# Side-chain changes in a minibinder against a bacterial cupin

The target was a bacterial cupin type-2 domain-containing protein, possibly one domain of a longer chain. Its site comprised an N-terminal strand, a largely hydrophobic sheet surface and several charged loops.

Target sequence: MRIFTFMRPLYTYKSLAPEVKGRHMEALIVQLEVDPDKEISIHDGEEFIFVLDGIVALEIGDDKFELEPGDSVYYLSTTPHHIAAKKDKATILAVLYEG

Starting 94-residue minibinder: SEREERIDRLQEQLVAAVREFAAAMRRLQANGLAEEDLNAARAAKAEAKSLLEQLVDADPDNEDIRQLYIDVRAYIAFTGLPPKVQEPQFVEKN

Predicted starting complex, target first:
């Protein structure tokens, strides 16, 4: 029997409840970097973001936010959005609900 | 065996679905958030999640399949967050 192994991308995220089958939420620790291209994301679901370290630049539609450690935000991910570190690096807890 | 053949097929389908998901996400960004690319990403993500559940159900005590489930679920969730899509990589374990 062949078994495939997925090669995890290096050090950019960690799943916090990885073994819970059937879950509708994903809880991740994410290491953000600066994104000068400001590539926009859109996908199904709801996102809750809590800043653990660094400063986060967040755009949701036309609204712009600068988030510091301890700040949080909730948004529908079907709204065009962009999230990155304002400078250097930032760390967030991200909780994604997809239904 | 029949179970082993099913697991082999499910894994091949999973690799294809995850690669399609990544490609659709890259097109979505490149083509100005086109509805067609969003729908393709949705379908591929849903298929990948279904295949992962089927794989675990086919051999619940298989630690390698469980690890595959963990890693791929995290990948498809994470890829919805960052602005840059990372290339999914699978290697065959013998």
């Amino acid at each position: 029997m062949r078994i495939f192994t997925f090669m995890r991308p290096l050090y950019t995220y960690k799943s916090l409840a990885p073994e819970v089958k059937g879950r509708h939420m994903e809880a991740l620790i994410v290491q953000l970097e600066v994104d000068p291209d400001k590539e926009i994301s859109i996908h199904d679901g709801e996102e809750f973001i809590f800043v653990l370290d660094g400063i986060v630049a967040l755009e949701i539609g036309d609204d712009k936010f600068e988030l510091e450690p301890g700040d949080s935000v909730y948004y529908l991910s079907t709204t065009p959005h962009h999230i990155a570190a304002k400078k250097d690096k930032a760390t967030i807890l991200a909780v994604l609900y997809e239904g | 065996s029949e179970r082993e053949e099913r697991i082999d097929r499910l894994q091949e389908q999973l690799v294809a679905a995850v690669r399609e998901f990544a490609a659709a996400m890259r097109r979505l960004q490149a083509n100005g958030l086109a509805e067609e690319d969003l729908n393709a990403a949705r379908a591929a993500k849903a298929e990948a999640k279904s295949l992962l559940e089927q794989l675990v159900d086919a051999d619940p005590d298989n630690e390698d399949i469980r690890q595959l489930y963990i890693d791929v679920r995290a990948y498809i969730a994470f890829t919805g967050l960052p602005p840059k899509v990372q290339e999914p990589q699978f290697v065959e374990k013998n």

Every structure, gain, loss and tie here was computed rather than measured. All changes were to the binder.

## Leu68Tyr and Glu92Trp

With tyrosine in place of Leu68 and tryptophan in place of Glu92, the complex was predicted to form less readily. Leu68 had grazed target Phe4 and Phe6, while Glu92 lay against target Arg2 and Phe4. No reliable pose emerged to explain the loss.

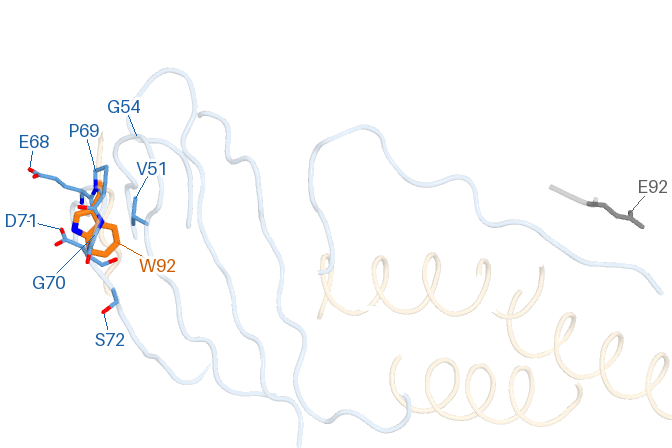
Tryptophan in place of Glu92, overlaid on the earlier pose (old side chain gray, new orange), with target residues including Glu68, Pro69 and Asp71 in blue. Each close-up shows one of several predicted models, with close polar atoms joined by dashes; the text follows the consensus of the predictions, so the two can differ.

## Val56Glu and Tyr75Leu

Glutamate in place of Val56 and leucine in place of Tyr75 modified the binder, and its predicted affinity fell. Val56 had brushed target Lys21, and Tyr75 had rested on target Phe6. Losing that aromatic pairing may have hurt, but the new pose was uncertain.

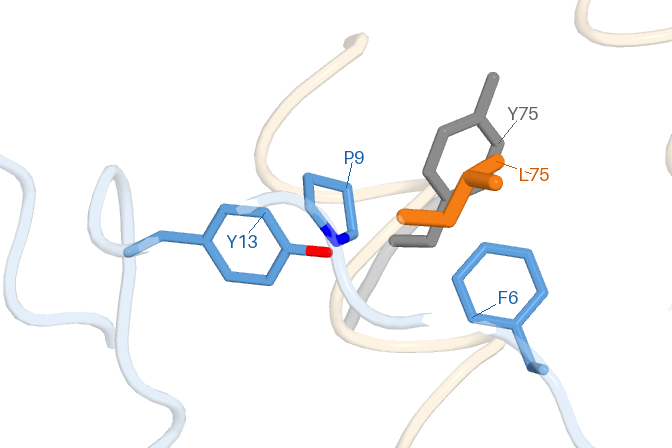
Leucine in place of Tyr75, overlaid on the earlier pose, with target Phe6, Pro9 and Tyr13.

## Glu4Asp and Val91Glu

For the variant with aspartate in place of Glu4 and glutamate in place of Val91, binding was expected to increase greatly over the running best. Asp4 still touched target Met1. Glu91 kept the backbone pairing with target Thr5 and the contact with Met7, adding a hydrogen bond from its backbone to Thr5. Binder Tyr69 also engaged target Val20. Neither change was tested alone, and both were carried forward.

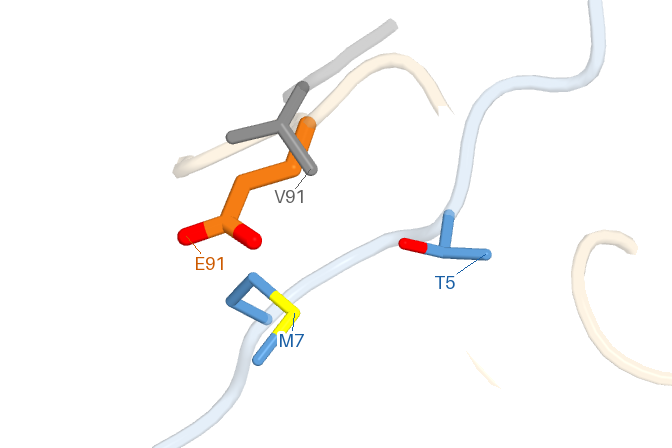
Glutamate in place of Val91, with target Thr5 and Met7.

## Leu33Tyr and Phe78Val

With tyrosine in place of Leu33 and valine in place of Phe78, the binder was predicted to be far inferior. Tyr33 gained a hydrogen bond to the backbone of target Ile40. Phe78 had spanned target Thr12, Tyr13 and Val30, whereas valine reached only Tyr13, probably leaving this surface underfilled.

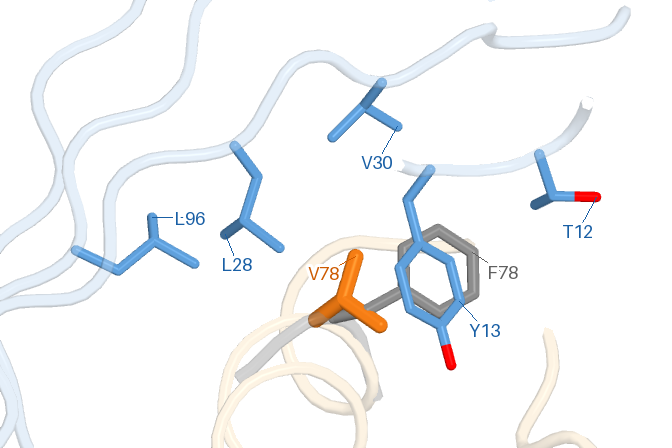
Valine in place of Phe78, with target Thr12, Tyr13 and Val30.

## Met25Gln and Phe90Trp

Owing to glutamine in place of Met25 and tryptophan in place of Phe90, the modelled complex weakened. Gln25 lost methionine's faint contact with target Ser41 and Ile42. The larger ring at 90 still met target Phe6 but found no new partner, and binder Asp8 lost its hydrogen bond to target Arg2.

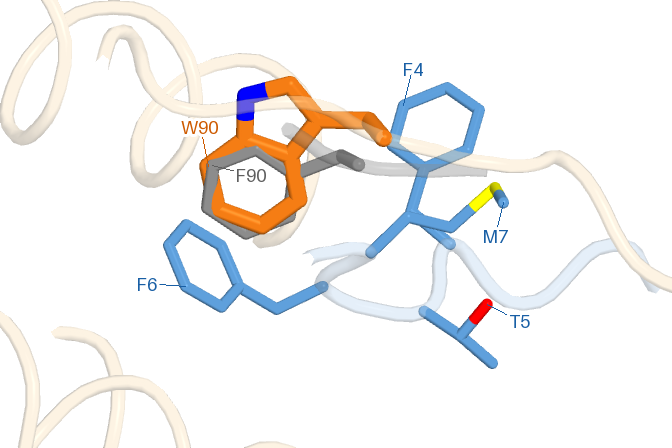
Tryptophan in place of Phe90, with target Phe4 through Met7.

## Phe78Leu and Leu81Met

Assessed with leucine in place of Phe78 and methionine in place of Leu81, the binder underperformed the running best in prediction. Leu78 kept target Tyr13 but traded Thr12 and Val30 for Tyr11 and Leu28. Met81, like leucine before it, only skimmed the target's sheet. Hydrophobicity may not have replaced a broad ring at 78.

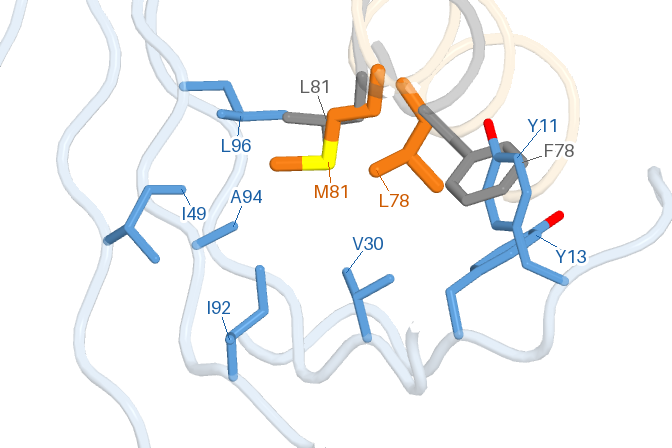
Leucine in place of Phe78 and methionine in place of Leu81, with target Tyr13, Val30 and Ala94.

## Leu38Ile and Asp71Ser

With isoleucine in place of Leu38 and serine in place of Asp71, the complex was predicted to form much less readily. Position 38 stayed peripheral. Ser71 retained contact with target Phe6 but, being neutral, lost the salt bridge to Arg8, a plausible cost.

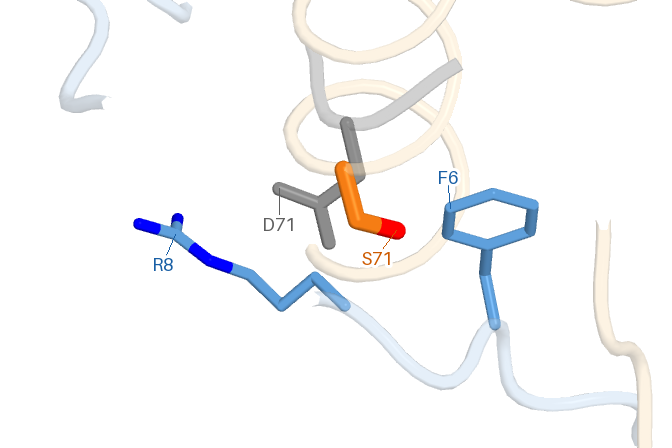
Serine in place of Asp71, with target Phe6 and Arg8.

## Arg42Ala and Glu92Gln

The binder took alanine in place of Arg42 and glutamine in place of Glu92, and its computed affinity fell sharply. Salt bridges to target Asp44 and Arg2, respectively, disappeared. Gln92 still lay against target Arg2 and Phe4, suggesting that lost charge pairing mattered at one or both sites.

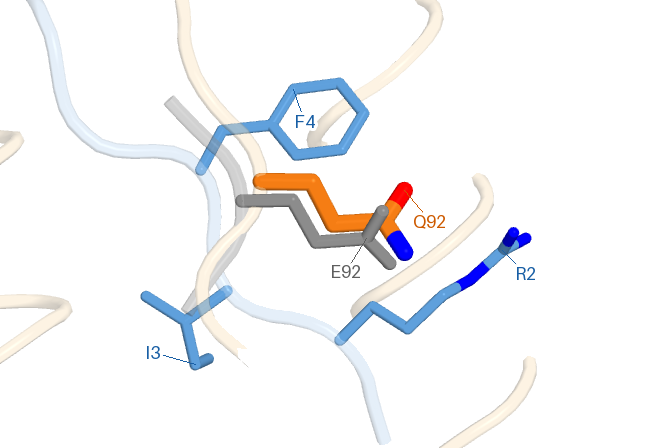
Glutamine in place of Glu92, with target Arg2, Ile3 and Phe4.

## Val56Glu and Val72Ala

For glutamate in place of Val56 and alanine in place of Val72, binding was expected to drop far below the running best. Glu56 touched target Lys21 as valine had, without forming a salt bridge, while the smaller Ala72 scarcely reached target Phe6. Binder Glu53 also let go of target Lys21 and Gly22. Either change could have been responsible.

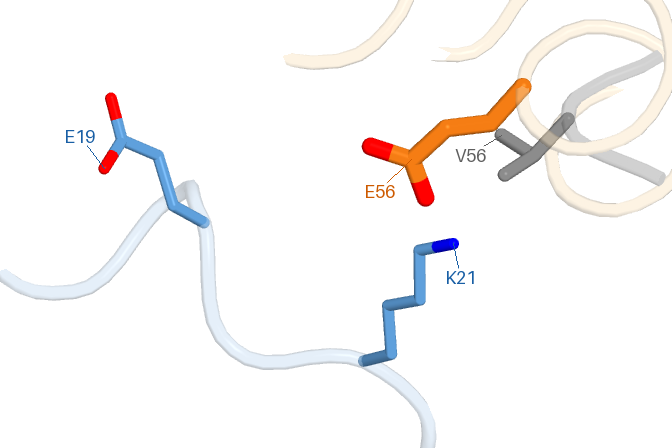
Glutamate in place of Val56, with target Glu19 and Lys21.

## Asp71Ile and Glu91Asn

With isoleucine in place of Asp71 and asparagine in place of Glu91, the design was a much poorer predicted binder. It could not be placed reliably, so the fate of the strand pairing with target Thr5 was unknown. Isoleucine, like serine, lacked the charge that had paired Asp71 with target Arg8.

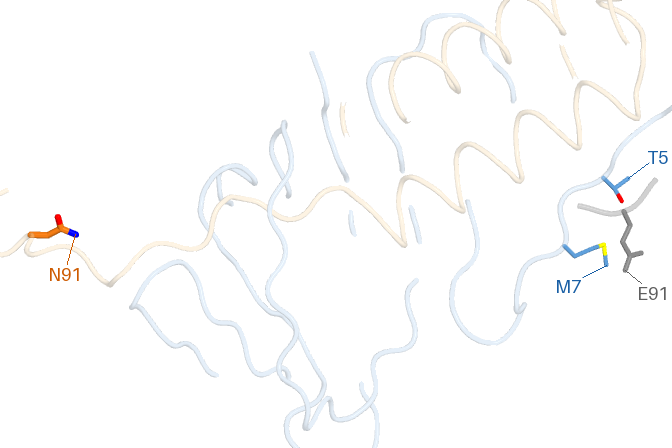
Asparagine in place of Glu91, overlaid on the earlier pose, with target Thr5 and Met7.

## Met25His and Gln29Lys

Owing to histidine in place of Met25 and lysine in place of Gln29, the complex was predicted to weaken. Both original residues had made only glancing contacts. His25 remained marginal and Lys29 gained a salt bridge to target Glu39, so their contacts did not explain the decline.

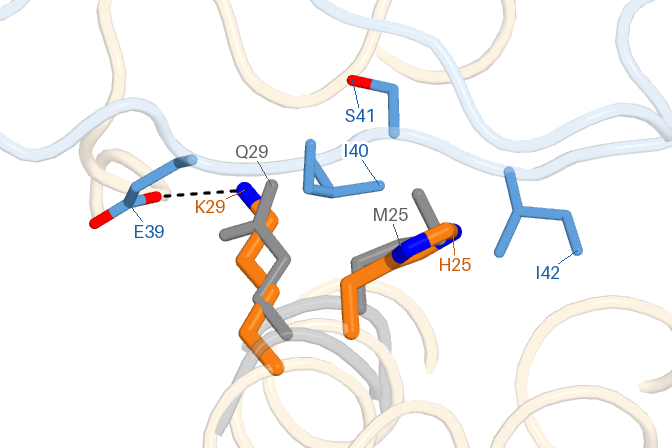
Lysine in place of Gln29 and histidine in place of Met25, with target Glu39 through Ile42.

## Phe78Tyr and Gln89Asn

Assessed with tyrosine in place of Phe78 and asparagine in place of Gln89, the binder was predicted to outperform the running best. Unlike valine or leucine, tyrosine preserved the ring's reach across target Thr12, Tyr13 and Val30. Asn89 kept the backbone pairing with target Met7 and also nestled against it. Both changes were retained, their separate contributions unresolved.

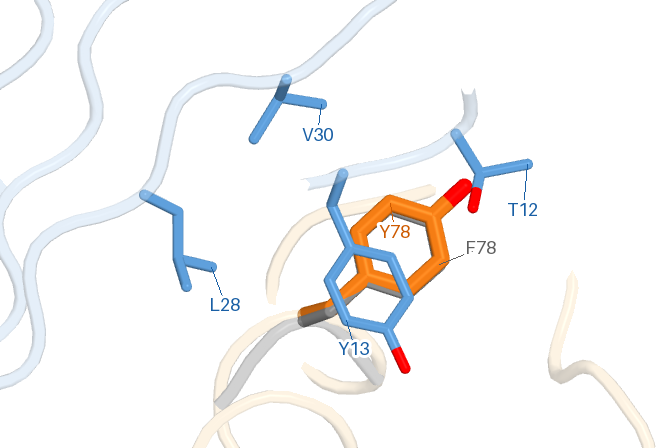
Tyrosine in place of Phe78, with target Thr12, Tyr13 and Val30.

## Glu53Asn and Asn89Arg

With asparagine in place of Glu53 and arginine in place of Asn89, the modelled complex formed far less readily. Arg89 maintained the contacts with target Met7. The shorter Asn53 lost target Lys21 and the hydrogen bond to Gly22, and binder Tyr69 lost hydrogen bonds to the same loop, suggesting a loosened grip there.

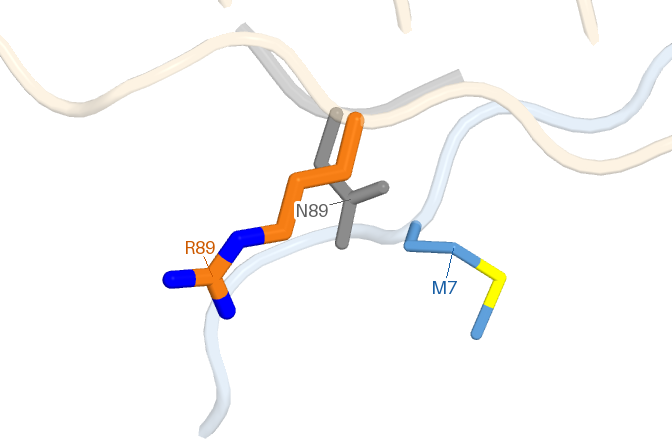
Arginine in place of Asn89, with target Met7.

## Asp8Ala and Ala74Gly

Alanine in place of Asp8 and glycine in place of Ala74 altered the binder, and its predicted affinity fell steeply. Ala8 lost the hydrogen bond to the backbone of target Arg2, whose salt bridge with binder Glu12 also went. Gly74 kept little of alanine's contact with target Tyr13 and may have destabilized its own helix.

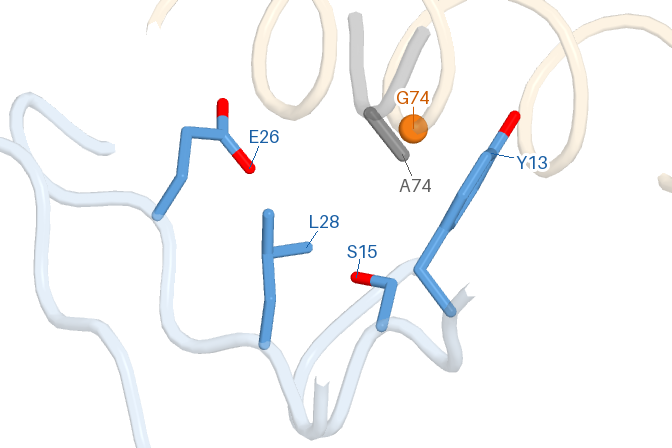
Glycine in place of Ala74, with target Tyr13, Ser15, Glu26 and Leu28.

## Leu28Ser and Leu68Glu

For serine in place of Leu28 and glutamate in place of Leu68, binding was expected to decrease relative to the running best. The leucines had leaned on target Ile42 and Thr5, respectively. Ser28 disengaged and Glu68 only grazed the target strand, so reduced nonpolar packing was a likely cost.

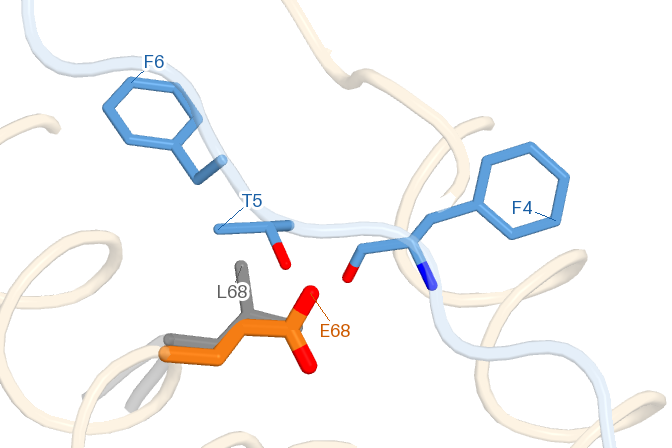
Glutamate in place of Leu68, with target Phe4, Thr5 and Phe6.

## Gly80Asp and Pro82Thr

With aspartate in place of Gly80 and threonine in place of Pro82, the design was predicted to be a superior binder. Position 80 kept its backbone hydrogen bonds to target Ser41 and His43, lost one to His81, and now had a side chain to rest against His43. Thr82 lightly touched target Leu32, Ser41 and Ile83, where proline had no lasting partner. The extra coverage may have helped, and both changes were kept.

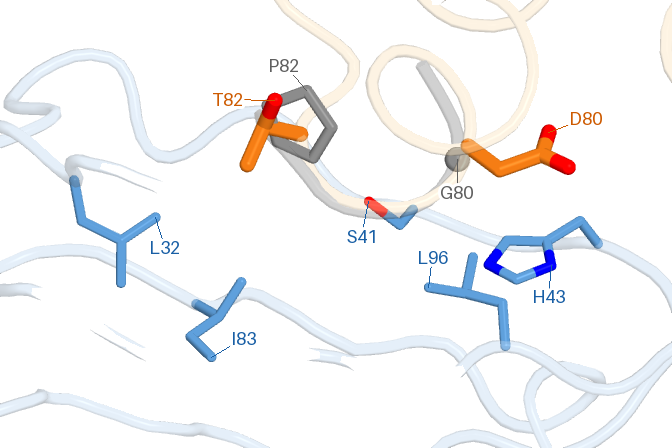
Aspartate in place of Gly80 and threonine in place of Pro82, with target Leu32, Ser41, His43 and Ile83.

## Glu53Gln and Lys84Ser

Given glutamine in place of Glu53 and serine in place of Lys84, the modelled complex stayed about as strong. Gln53 lost contact with target Lys21 but still hydrogen-bonded to Gly22, suggesting that reach mattered more than charge. Ser84 gave up a backbone hydrogen bond to target Glu39. Neither change was adopted.

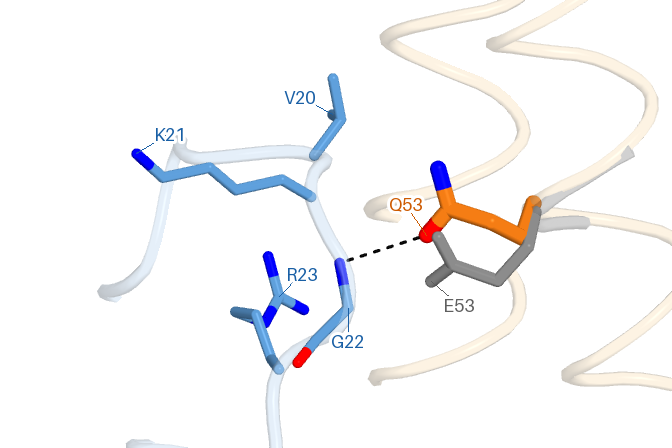
Glutamine in place of Glu53, with target Val20 through Arg23.

## Lys45Arg and Phe90Tyr

Assessed with arginine in place of Lys45 and tyrosine in place of Phe90, the binder fell far short of the running best in prediction. The salt bridge from 45 switched from target Glu98 to Asp44, and Tyr90 left target Phe6, merely brushing Thr5. Although both changes were conservative, the whole binder shifted, losing contacts with target Met1 and Arg2.

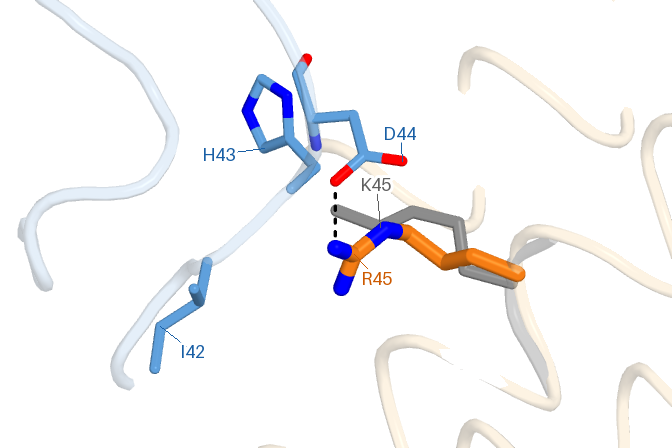
Arginine in place of Lys45, with the old binder overlaid on the new pose beside target Ile42, His43 and Asp44.

## Glu53Lys and Val56Ser

With lysine in place of Glu53 and serine in place of Val56, the complex was predicted to form much less readily. Lysine could not accept the hydrogen bond from target Gly22 and may have been repelled by Lys21. Ser56 gained only a faint contact with that lysine, while binder Asp57 lost its salt bridge to it.

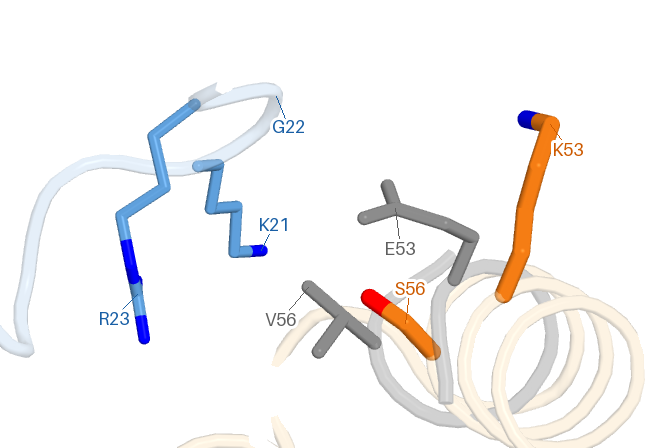
Lysine in place of Glu53 and serine in place of Val56, with target Lys21, Gly22 and Arg23.

## The resulting design and what the target wanted

The overall best carried Asp4, Tyr78, Asp80, Thr82, Asn89 and Glu91. It was predicted to be far better than the start, with a confidently modelled interface.

Final sequence: SERDERIDRLQEQLVAAVREFAAAMRRLQANGLAEEDLNAARAAKAEAKSLLEQLVDADPDNEDIRQLYIDVRAYIAYTDLTPKVQEPNFEEKN

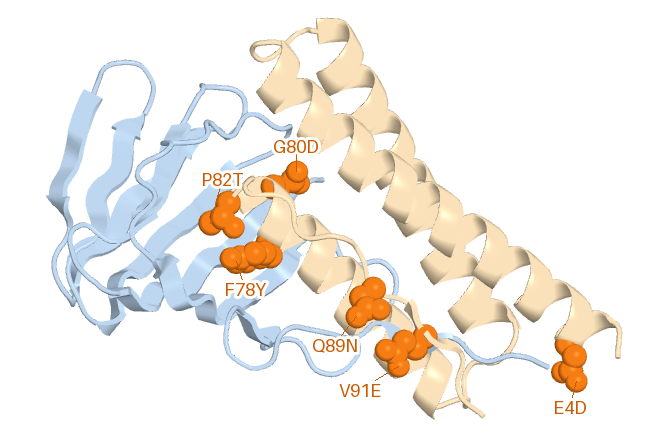
The whole final complex, with the target pale blue, the binder pale orange and side chains differing from the start as orange spheres.

Because changes came in pairs, the preferences at single positions remained inferences. The predictions favored a binder whose residues 89, 91 and 93 paired backbone to backbone with target Met7, Thr5 and Ile3. Binder Val72, Tyr75 and Phe90 surrounded target Phe6 with nonpolar surface, while Ala74 and an aromatic ring at 78 covered target Tyr13. Binder Asp80 and Leu81 extended the interface to target His43 and the sheet.

Around that core, the predictions favored matched polar partners: binder Asp8 and Glu12 for target Arg2, binder Arg42 for target Asp44, and binder Lys45 for target Glu98. They also favored keeping Asp71 and Glu92, with glutamate or glutamine at 53 to reach target Gly22.

They disfavored shrinking the hydrophobic contacts, removing established salt bridges, and putting a shorter or positive side chain at 53. A larger ring or an extra salt bridge did not guarantee better predicted binding.